Designing an antibody Fv against ribosomal protein eL31

How does an antibody grip a surface crowded with positive charge? Lysine and arginine invite acidic partners, but their long hydrocarbon stems, and the aromatic rings among them, also offer nonpolar surface. This is the problem posed by large ribosomal subunit protein eL31 from the TACK group of archaea.

Target sequence: MEERLLVIPLKRAYYYTRWRRVEKAVKLLKEKVAKHMKAKEVKLSTAVNEALWSRGAQKPPRRLEVKAVKDEDGVVWVRLQSEETS

Starting Fv, heavy chain (HC) and light chain (LC): VH: QVQLVQSGAEVKKPGSSVKVSCKASGGTSSDVEYSWVRQAPGQGLEWMGGITPIYGRANYAQKFQGRVTITADESTSTAYMELSSLRSEDTAVYYCARQEVDDDSDDDDSDPVLIIWGQGTTVTVSS VL: QSALTQPASVSASPGQSITISCTGTSSQFRDDGLVSWYQQHPGKAPKLLIFDVSLRPSGVSHRFSGSKSGNTASLTISGLQAEDEADYYCSSGEGIMGAVFGTGTKVTVL

The predicted pose of the binder on its target:
């Protein structure tokens, strides 16, 4: 199990037309985490998705503080650093 | 290098329509946006509308809503703008512009946005 | 919707610096909007100079810089040269998509 705390910049999503921004922010987040963690696949927690969409499709956060955990299969799960673990 | 080549100059009578084409060459991405911007003689730039071809979604400035139709053909990398019910005030140079966001996460020294303009198409409306 | 406000003209001698202002309402300068600058020589299409307030594309001289404070964006041309004589337009929007352009500024090199 490999675990990292990351701050992922998402400002480039704002260069797209407003209605596409959160969709592009999701893609950016997954790509940047995959690069940092050398992941085969990246999955986002419900809390991460809610944070990305919290202000609708047009105003994703400009950066996101996450905890990325890579499992035995090379799959990385992304959670908010503020997210409670159960 | 992406280049935009527009169709040639047109002379039109009031009440008629004009359709201007804008062909892109040299581009590597299909996820792009085209806009149409006009400039009347001695005047500034005015955005008319645009299209995102991969989604088939057009947006129009309120001033032109109902008179302008913007379409695209992905197979030929060509955008079109048609303006109807022409008036003398529509005499202008009509530009297309193509906007592409570099969505590669390896963004070391690359420009985050590429914006390229066509050469312009003069449309003259006179009786 | 009204154009962003720019001075009609600015002139200076070669080697001097000039600043072109671009002022709009708070609705025209939304915090999620993008401010850009374009250069247009006579008879030519516009060319992007500055994107997102201060980003300079590859191939644009370091003599061009951009900034923004409140509802006013600024383009500065340092070390003015003869080829800088052109019209300059600011814009606010999603790049070109949905752009509101400024009224334009003619720069004259004396």
């Amino acid at each position: 199990m490999e675990e990292r705390l990351l701050v992922i910049p998402l400002k480039r999503a704002y260069y797209y037309t407003r209605w596409r921004r959160v969709e592009k922010a999701v893609k950016l987040l997954k790509e940047k985490v995959a690069k940092h963690m050398k992941a085969k696949e990246v999955k986002l927690s419900t809390a991460v998705n809610e944070a990305l969409w919290s202000r609708g499709a047009q105003k994703p956060p400009r950066r996101l503080e996450v905890k990325a955990v890579k499992d035995e299969d090379g799959v990385v799960w992304v959670r908010l650093q503020s997210e409670e673990t159960s | 290098q992406v280049q935009l080549v527009q169709s040639g100059a047109e002379v039109k009578k009031p009440g008629s329509s004009v359709k201007v084409s804008c062909k892109a060459s040299g581009g590597t991405s299909s996820d792009v946006e085209y806009s149409w911007v006009r400039q009347a003689p001695g005047q500034g730039l005015e955005w008319m509308g645009g299209i995102t071809p991969i989604y088939g979604r057009a947006n129009y400035a309120q001033k032109f809503q109902g008179r302008v139709t913007i379409t695209a053909d992905e197979s030929t990398s060509t955008a079109y703008m048609e303006l109807s019910s022409l008036r003398s005030e529509d005499t202008a140079v009509y530009y297309c512009a193509r906007q592409e966001v570099d969505d590669d996460s390896d963004d070391d020294d690359s420009d985050p946005v590429l914006i390229i303009w066509g050469q312009g198409t003069t449309v003259t409306v006179s009786s | 919707q009204s154009a962003l406000t720019q001075p009609a003209s600015v002139s200076a001698s070669p080697g001097q610096s000039i600043t072109i202002s671009c002022t709009g309402t708070s609705s025209q300068f939304r915090d999620d909007g993008l401010v850009s600058w374009y250069q247009q020589h006579p008879g030519k299409a516009p060319k992007l100079l500055i994107f997102d307030v201060s980003l300079r594309p590859s191939g644009v001289s370091h003599r061009f810089s951009g900034s923004k404070s409140g509802n006013t964006a600024s383009l500065t041309i340092s070390g003015l040269q003869a080829e800088d004589e052109a019209d300059y337009y600011c814009s606010s929007g999603e790049g070109i998509m949905g752009a509101v352009f400024g009224t334009g500024t003619k720069v004259t090199v004396l």

Every structure and outcome here is a computed view of the interface, with nothing measured at the bench. Numbering runs sequentially along each chain and follows no antibody scheme. Binder residues are marked HC or LC, and unmarked residues belong to the target. The starting Fv is the first lead.

The predicted affinity class for HC Tyr55Ser + HC Asp104Trp + HC Asp106Ala is severely compromised. In the lead, HC Tyr55 of CDR-H2 rests against Trp19 and Arg20 and hydrogen-bonds to Glu23. In CDR-H3, HC Asp104 grazes Arg12 and HC Asp106 pairs with Lys35. The variant cannot be placed reliably, so its contacts are unknown. Giving up both a ring and a charge plausibly hurts, though the bulky tryptophan may contribute.

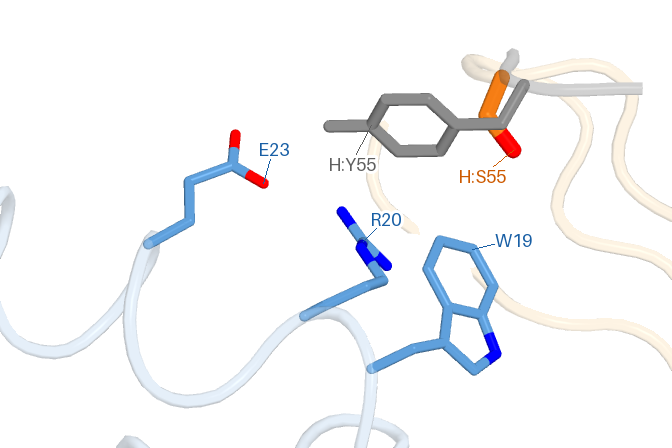
HC Tyr55Ser near Trp19, Arg20 and Glu23, with the old side chain gray, the new one orange and target residues blue. The close-ups each come from a single predicted structure, whose polar contacts are dashed; the text counts only contacts that most of the models share.

Modelled binding strength for the HC Asp31Glu + HC Val113Leu + LC Asp52Trp variant seems far lower than for the current lead. HC Asp31 of CDR-H1 ordinarily forms salt bridges with Arg20 and Lys24, and HC Val113 touches Tyr15. LC Asp52 of CDR-L2 pairs with Lys11 and hydrogen-bonds to Tyr15. Again no trustworthy arrangement emerges. The HC mutations are conservative, so suspicion falls on the tryptophan, which cannot replace a carboxylate.

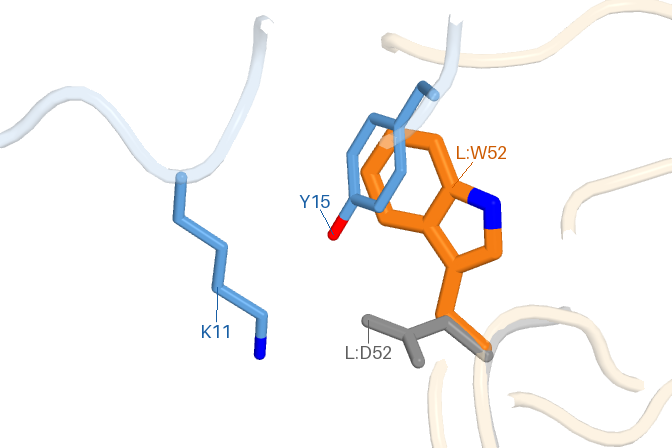
LC Asp52Trp near Lys11 and Tyr15, with the variant laid onto the earlier design's pose.

In the mutant HC Thr52Val + LC Gly98Asn, predicted target binding is enhanced. Valine matches threonine in shape but trades a hydroxyl for a methyl, which may suit this CDR-H2 position beside an indole ring. It keeps Trp19 and adds Arg20, while LC Asn98 of CDR-L3 only brushes Thr17. Elsewhere, HC Glu33 and HC Gln99 gain hydrogen bonds to the target backbone and LC Asp31 pairs with Lys59, although the salt bridges to Lys27 and Lys35 lapse. The credit cannot be divided, and both mutations enter the new lead.

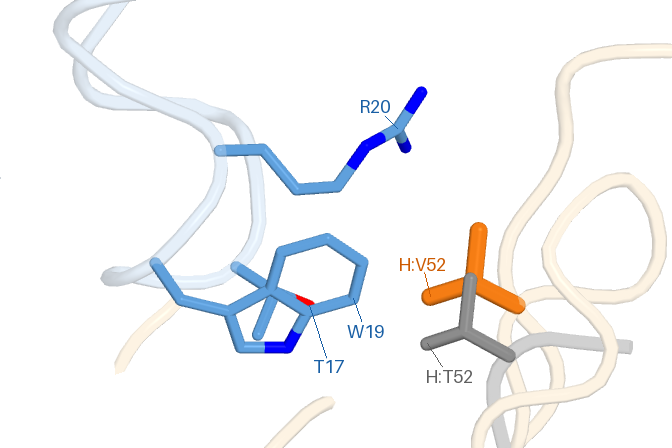
HC Thr52Val with Thr17, Trp19 and Arg20.

The computed affinity of the HC Asp103Leu + LC Gly33Tyr + LC Leu34Ile variant comes out ahead of the current lead. HC Asp103 offers a hydrogen bond to Tyr16, whereas leucine nestles among Arg12, Tyr16, Lys27 and Leu28. This patch looks basic, but its stems, ring and leucine can form a nonpolar seat, a likely source of the gain. In CDR-L1, LC Tyr33 just reaches Arg18 and LC Ile34 retains the contact with Tyr15. All three mutations carry forward.

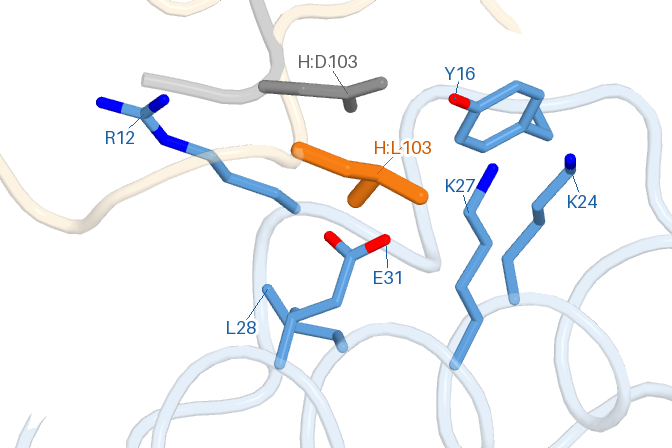
HC Asp103Leu with Arg12, Tyr16, Lys24, Lys27, Leu28 and Glu31.

When LC Arg30Thr + LC Asp32Tyr is introduced, the complex is predicted to be weaker. Threonine removes a positive charge from beside Arg18 and Lys59, which should help, but makes no lasting contact. Tyrosine lies against those same residues and keeps the backbone hydrogen bond with Arg21, yet forfeits the aspartate's salt bridge to Arg21 and its contact with Tyr14. The lost ion pair may outweigh the relieved repulsion, and the lead stands.

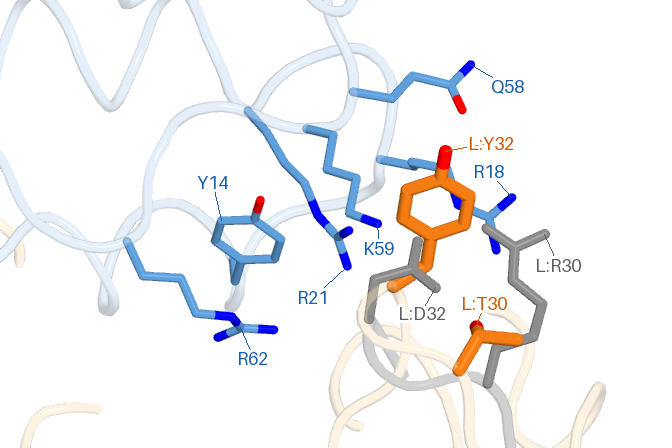
LC Asp32Tyr and LC Arg30Thr with Tyr14, Arg18, Arg21, Gln58, Lys59 and Arg62.

Going by the prediction, HC Val101Ile + LC Asp32Trp + LC Met97Asn probably leaves the binder holding the target much less tightly. HC Ile101 stays against Tyr15 and Tyr16 and adds a backbone hydrogen bond. LC Trp32 touches Tyr14 and Lys59 but abandons Arg21, and LC Asn97 retains little of the methionine's contact with Thr17. LC Glu94 picks up Arg21, evidently without making up the difference. A ring again appears a poor substitute for LC Asp32.

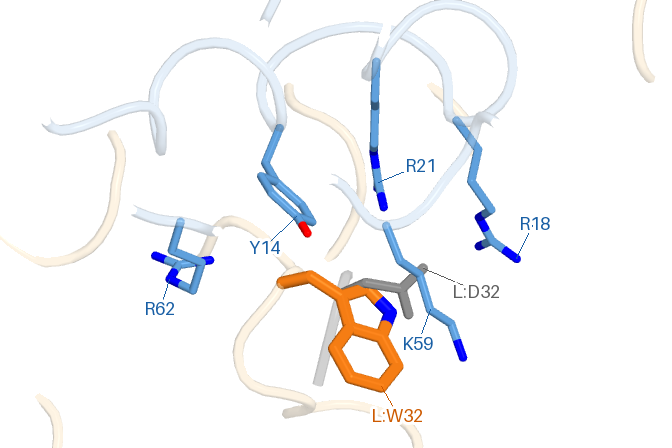
LC Asp32Trp with Tyr14, Arg18, Arg21, Lys59 and Arg62.

For HC Ile54Gly + LC Ile34Val + LC Glu94His, the expected affinity class is heavily compromised. HC Gly54 gives up a marginal contact with Arg20, and LC Val34 still meets Tyr15. The largest change is in CDR-L3, where LC Glu94 hydrogen-bonds to Thr17 and the Arg18 backbone and pairs with the Arg18 side chain. Histidine touches both residues but makes none of these bonds, suggesting that filling the space is not enough.

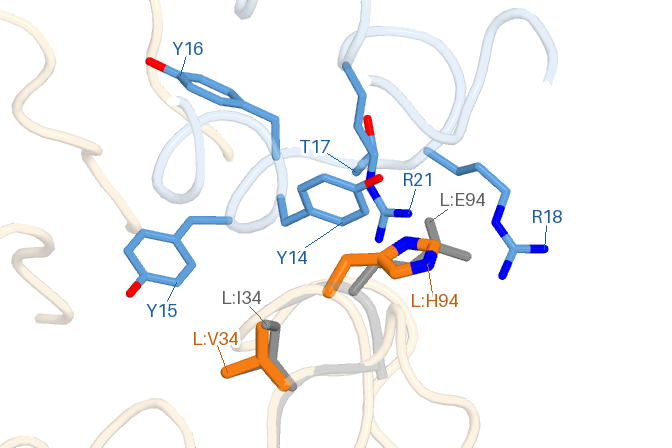
LC Glu94His and LC Ile34Val with Tyr14, Tyr15, Tyr16, Thr17, Arg18 and Arg21.

Predicted binding strength for HC Gln99Trp + LC Asp52Ile + LC Glu94Asp falls far below that of the current lead, and no dependable complex is found. Three polar anchors change together: HC Gln99 on the Tyr15 backbone, LC Asp52 on Lys11 and Tyr15, and LC Glu94 on Thr17 and Arg18. Aspartate preserves the last one's charge and may be too short, but the accompanying mutations leave that untested.

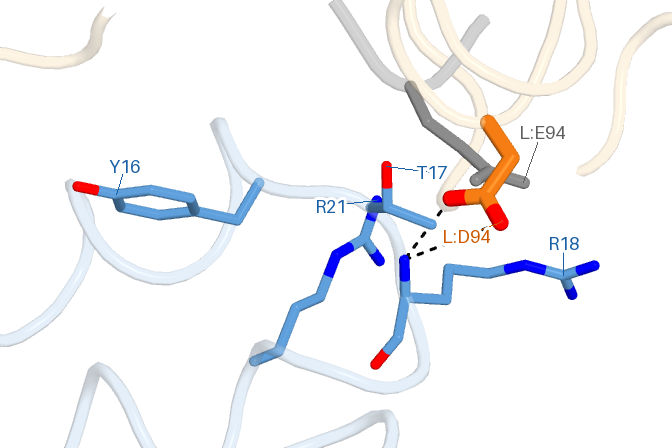
LC Glu94Asp with Tyr16, Thr17, Arg18 and Arg21.

The mutant HC Arg57Ile + LC Phe51Met shows diminished target binding in the model. HC Ile57 still touches Trp19, framework residue LC Met51 still touches Tyr15, and CDR-L1 even gains contacts with Arg18. The contacts do not explain the decline. Possibly the flat guanidinium and phenyl groups suit aromatic partners better than aliphatic chains do.

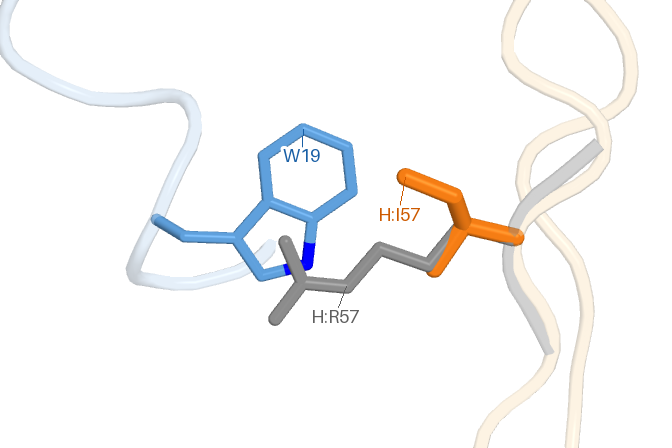
HC Arg57Ile beside Trp19.

Set against the current lead, the predicted affinity of HC Tyr55Lys + LC Glu94Leu comes out far behind. No credible placement is available to inspect. Lysine removes the ring beside Trp19 and brings positive charge to a basic surface, while leucine cannot make the glutamate's polar bonds with Thr17 and Arg18. Either could account for the loss.

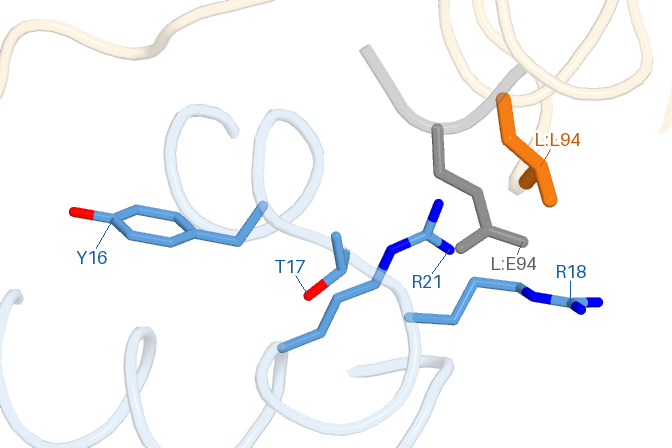
LC Glu94Leu with Tyr16, Thr17, Arg18 and Arg21.

With HC Asp104Thr + HC Ser105Gly + LC Ser54Asp introduced, the modelled complex is tighter. In the lead, HC Asp104 sits near the similarly charged Glu31. Threonine removes that repulsion, settles against Leu28 and Glu31, and makes a backbone hydrogen bond with Lys32. HC Ser105 only skims Arg12 and Lys32, but glycine forms backbone hydrogen bonds with both, perhaps because it lets the loop bend closer. LC position 54 has no persistent contact before or after. This design becomes the lead.

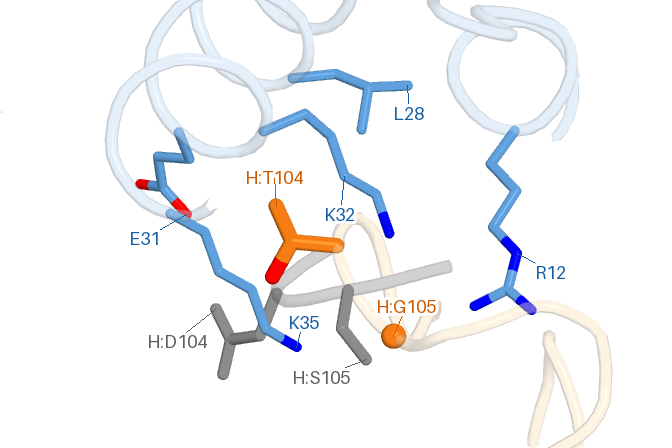
HC Asp104Thr and HC Ser105Gly with Arg12, Leu28, Glu31, Lys32 and Lys35.

HC Leu103Met + LC Asp31Gly + LC Asp52Gly probably loosens binding a great deal, according to the model. The glycines erase the bonds from LC Asp31 to Lys59 and Arg62 and from LC Asp52 to Lys11 and Tyr15. The binder shifts on the target, and HC Met103 ends up against Tyr14, away from the leucine's seat. That displacement could follow from the missing acids, so it says little about methionine itself.

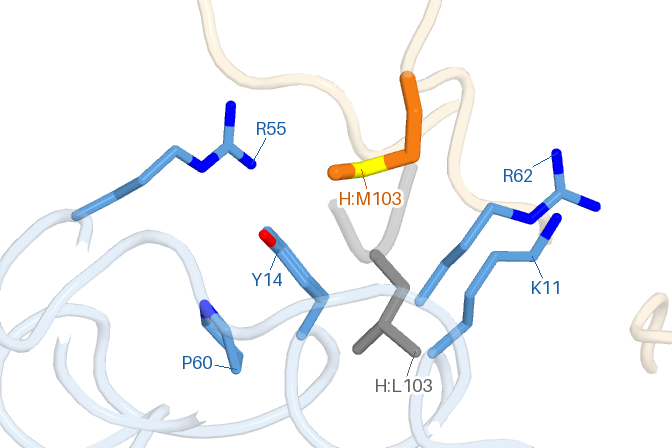
HC Leu103Met with Lys11, Tyr14, Arg55, Pro60 and Arg62, with the old binder laid onto the new pose.

The computed affinity class for HC Asp107His + LC Asp32Tyr is sharply compromised. HC His107 touches Arg12 without the former salt bridge, and LC Tyr32 keeps Tyr14 and Lys59 but loses Arg21. The binding mode moves, adding some CDR-L1 contacts while breaking the salt bridges from HC Asp31 to Lys24 and HC Glu33 to Arg20. The two replaced acids may help hold the whole Fv in register.

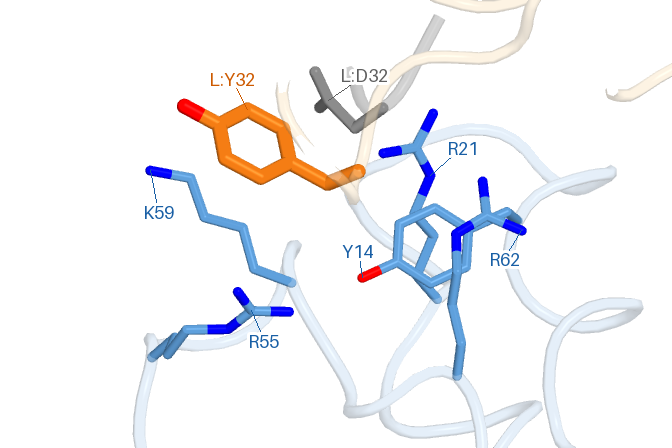
LC Asp32Tyr with Tyr14, Arg21, Arg55, Lys59 and Arg62.

Expected binding strength for the HC Leu103Asp + HC Gly105Tyr + LC Ala99Lys variant seems lower than for the current lead. The restored aspartate pairs with Lys27, but sacrifices the leucine's nonpolar contacts and lies near Glu31. HC Tyr105 leans on Arg12 without the glycine's backbone bonds, and neighboring HC Thr104 loses its hold. LC position 99 stays out of contact. A salt bridge appears to be poor compensation for the close fit of this loop.

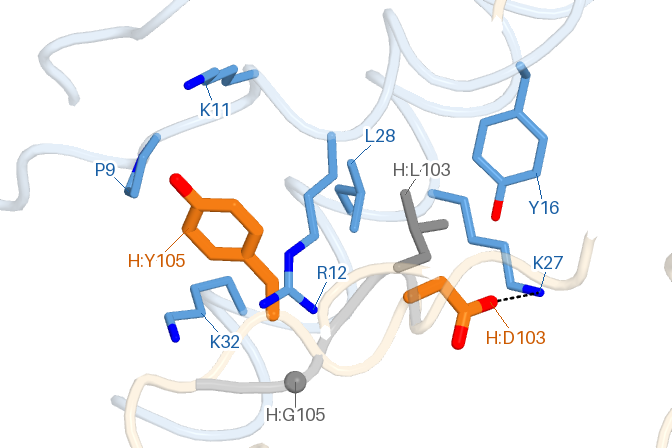
HC Leu103Asp and HC Gly105Tyr with Pro9, Lys11, Arg12, Tyr16, Lys27, Leu28 and Lys32.

In the mutant HC Asp106Glu + HC Pro112Asn + LC Tyr33Ala, computed target binding is diminished. HC Asp106 bridges Lys32 and Lys35 in the lead, but glutamate retains only Lys35. HC Asn112 keeps Arg12 and loses the proline's contact with Tyr15, while LC Ala33 drops a faint contact with Arg18. HC Asp102 also loses its salt bridge to Arg12, so removing the rigid proline may unsettle CDR-H3.

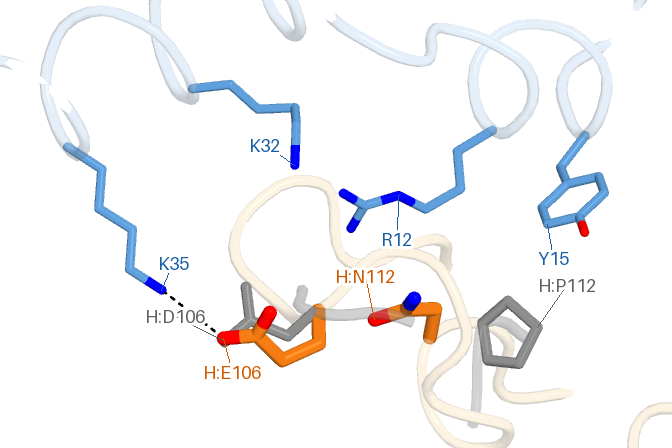
HC Asp106Glu and HC Pro112Asn with Arg12, Tyr15, Lys32 and Lys35.

The best design overall carries HC Thr52Val + HC Asp103Leu + HC Asp104Thr + HC Ser105Gly + LC Gly33Tyr + LC Leu34Ile + LC Ser54Asp + LC Gly98Asn. It is predicted to bind far better than the starting Fv, and its interface is modelled with confidence.

Final sequence: VH: QVQLVQSGAEVKKPGSSVKVSCKASGGTSSDVEYSWVRQAPGQGLEWMGGIVPIYGRANYAQKFQGRVTITADESTSTAYMELSSLRSEDTAVYYCARQEVDLTGDDDDSDPVLIIWGQGTTVTVSS VL: QSALTQPASVSASPGQSITISCTGTSSQFRDDYIVSWYQQHPGKAPKLLIFDVDLRPSGVSHRFSGSKSGNTASLTISGLQAEDEADYYCSSGEGIMNAVFGTGTKVTVL

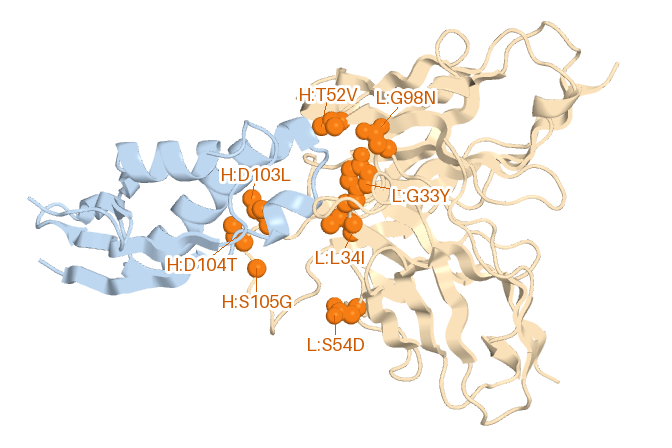
The whole final complex, with the target pale blue, the binder pale orange and side chains that differ from the start as orange spheres.

Because the mutations come in groups, the preference at any one position remains an inference. The predictions favor acids placed against specific basic residues: LC Asp32 at Arg21, LC Asp52 at Lys11, LC Glu94 at Arg18, LC Asp31 at Lys59, HC Asp31 and HC Glu33 at Arg20, HC Asp106 at Lys32 and Lys35, and HC Asp102 and HC Asp107 at Arg12. They also favor covering the target's rings, with HC Val52, HC Tyr55 and HC Arg57 around Trp19, and HC Val101, HC Pro112, LC Ile34 and LC Phe51 around Tyr15.

Along the Lys27 to Lys32 stretch, the models prefer an uncharged CDR-H3 segment: leucine at HC 103, a small neutral residue at HC 104 and glycine at HC 105. They disfavor acids near Glu31, rings in place of LC Asp32, and designs that strip the carboxylate from LC Asp52 or LC Glu94.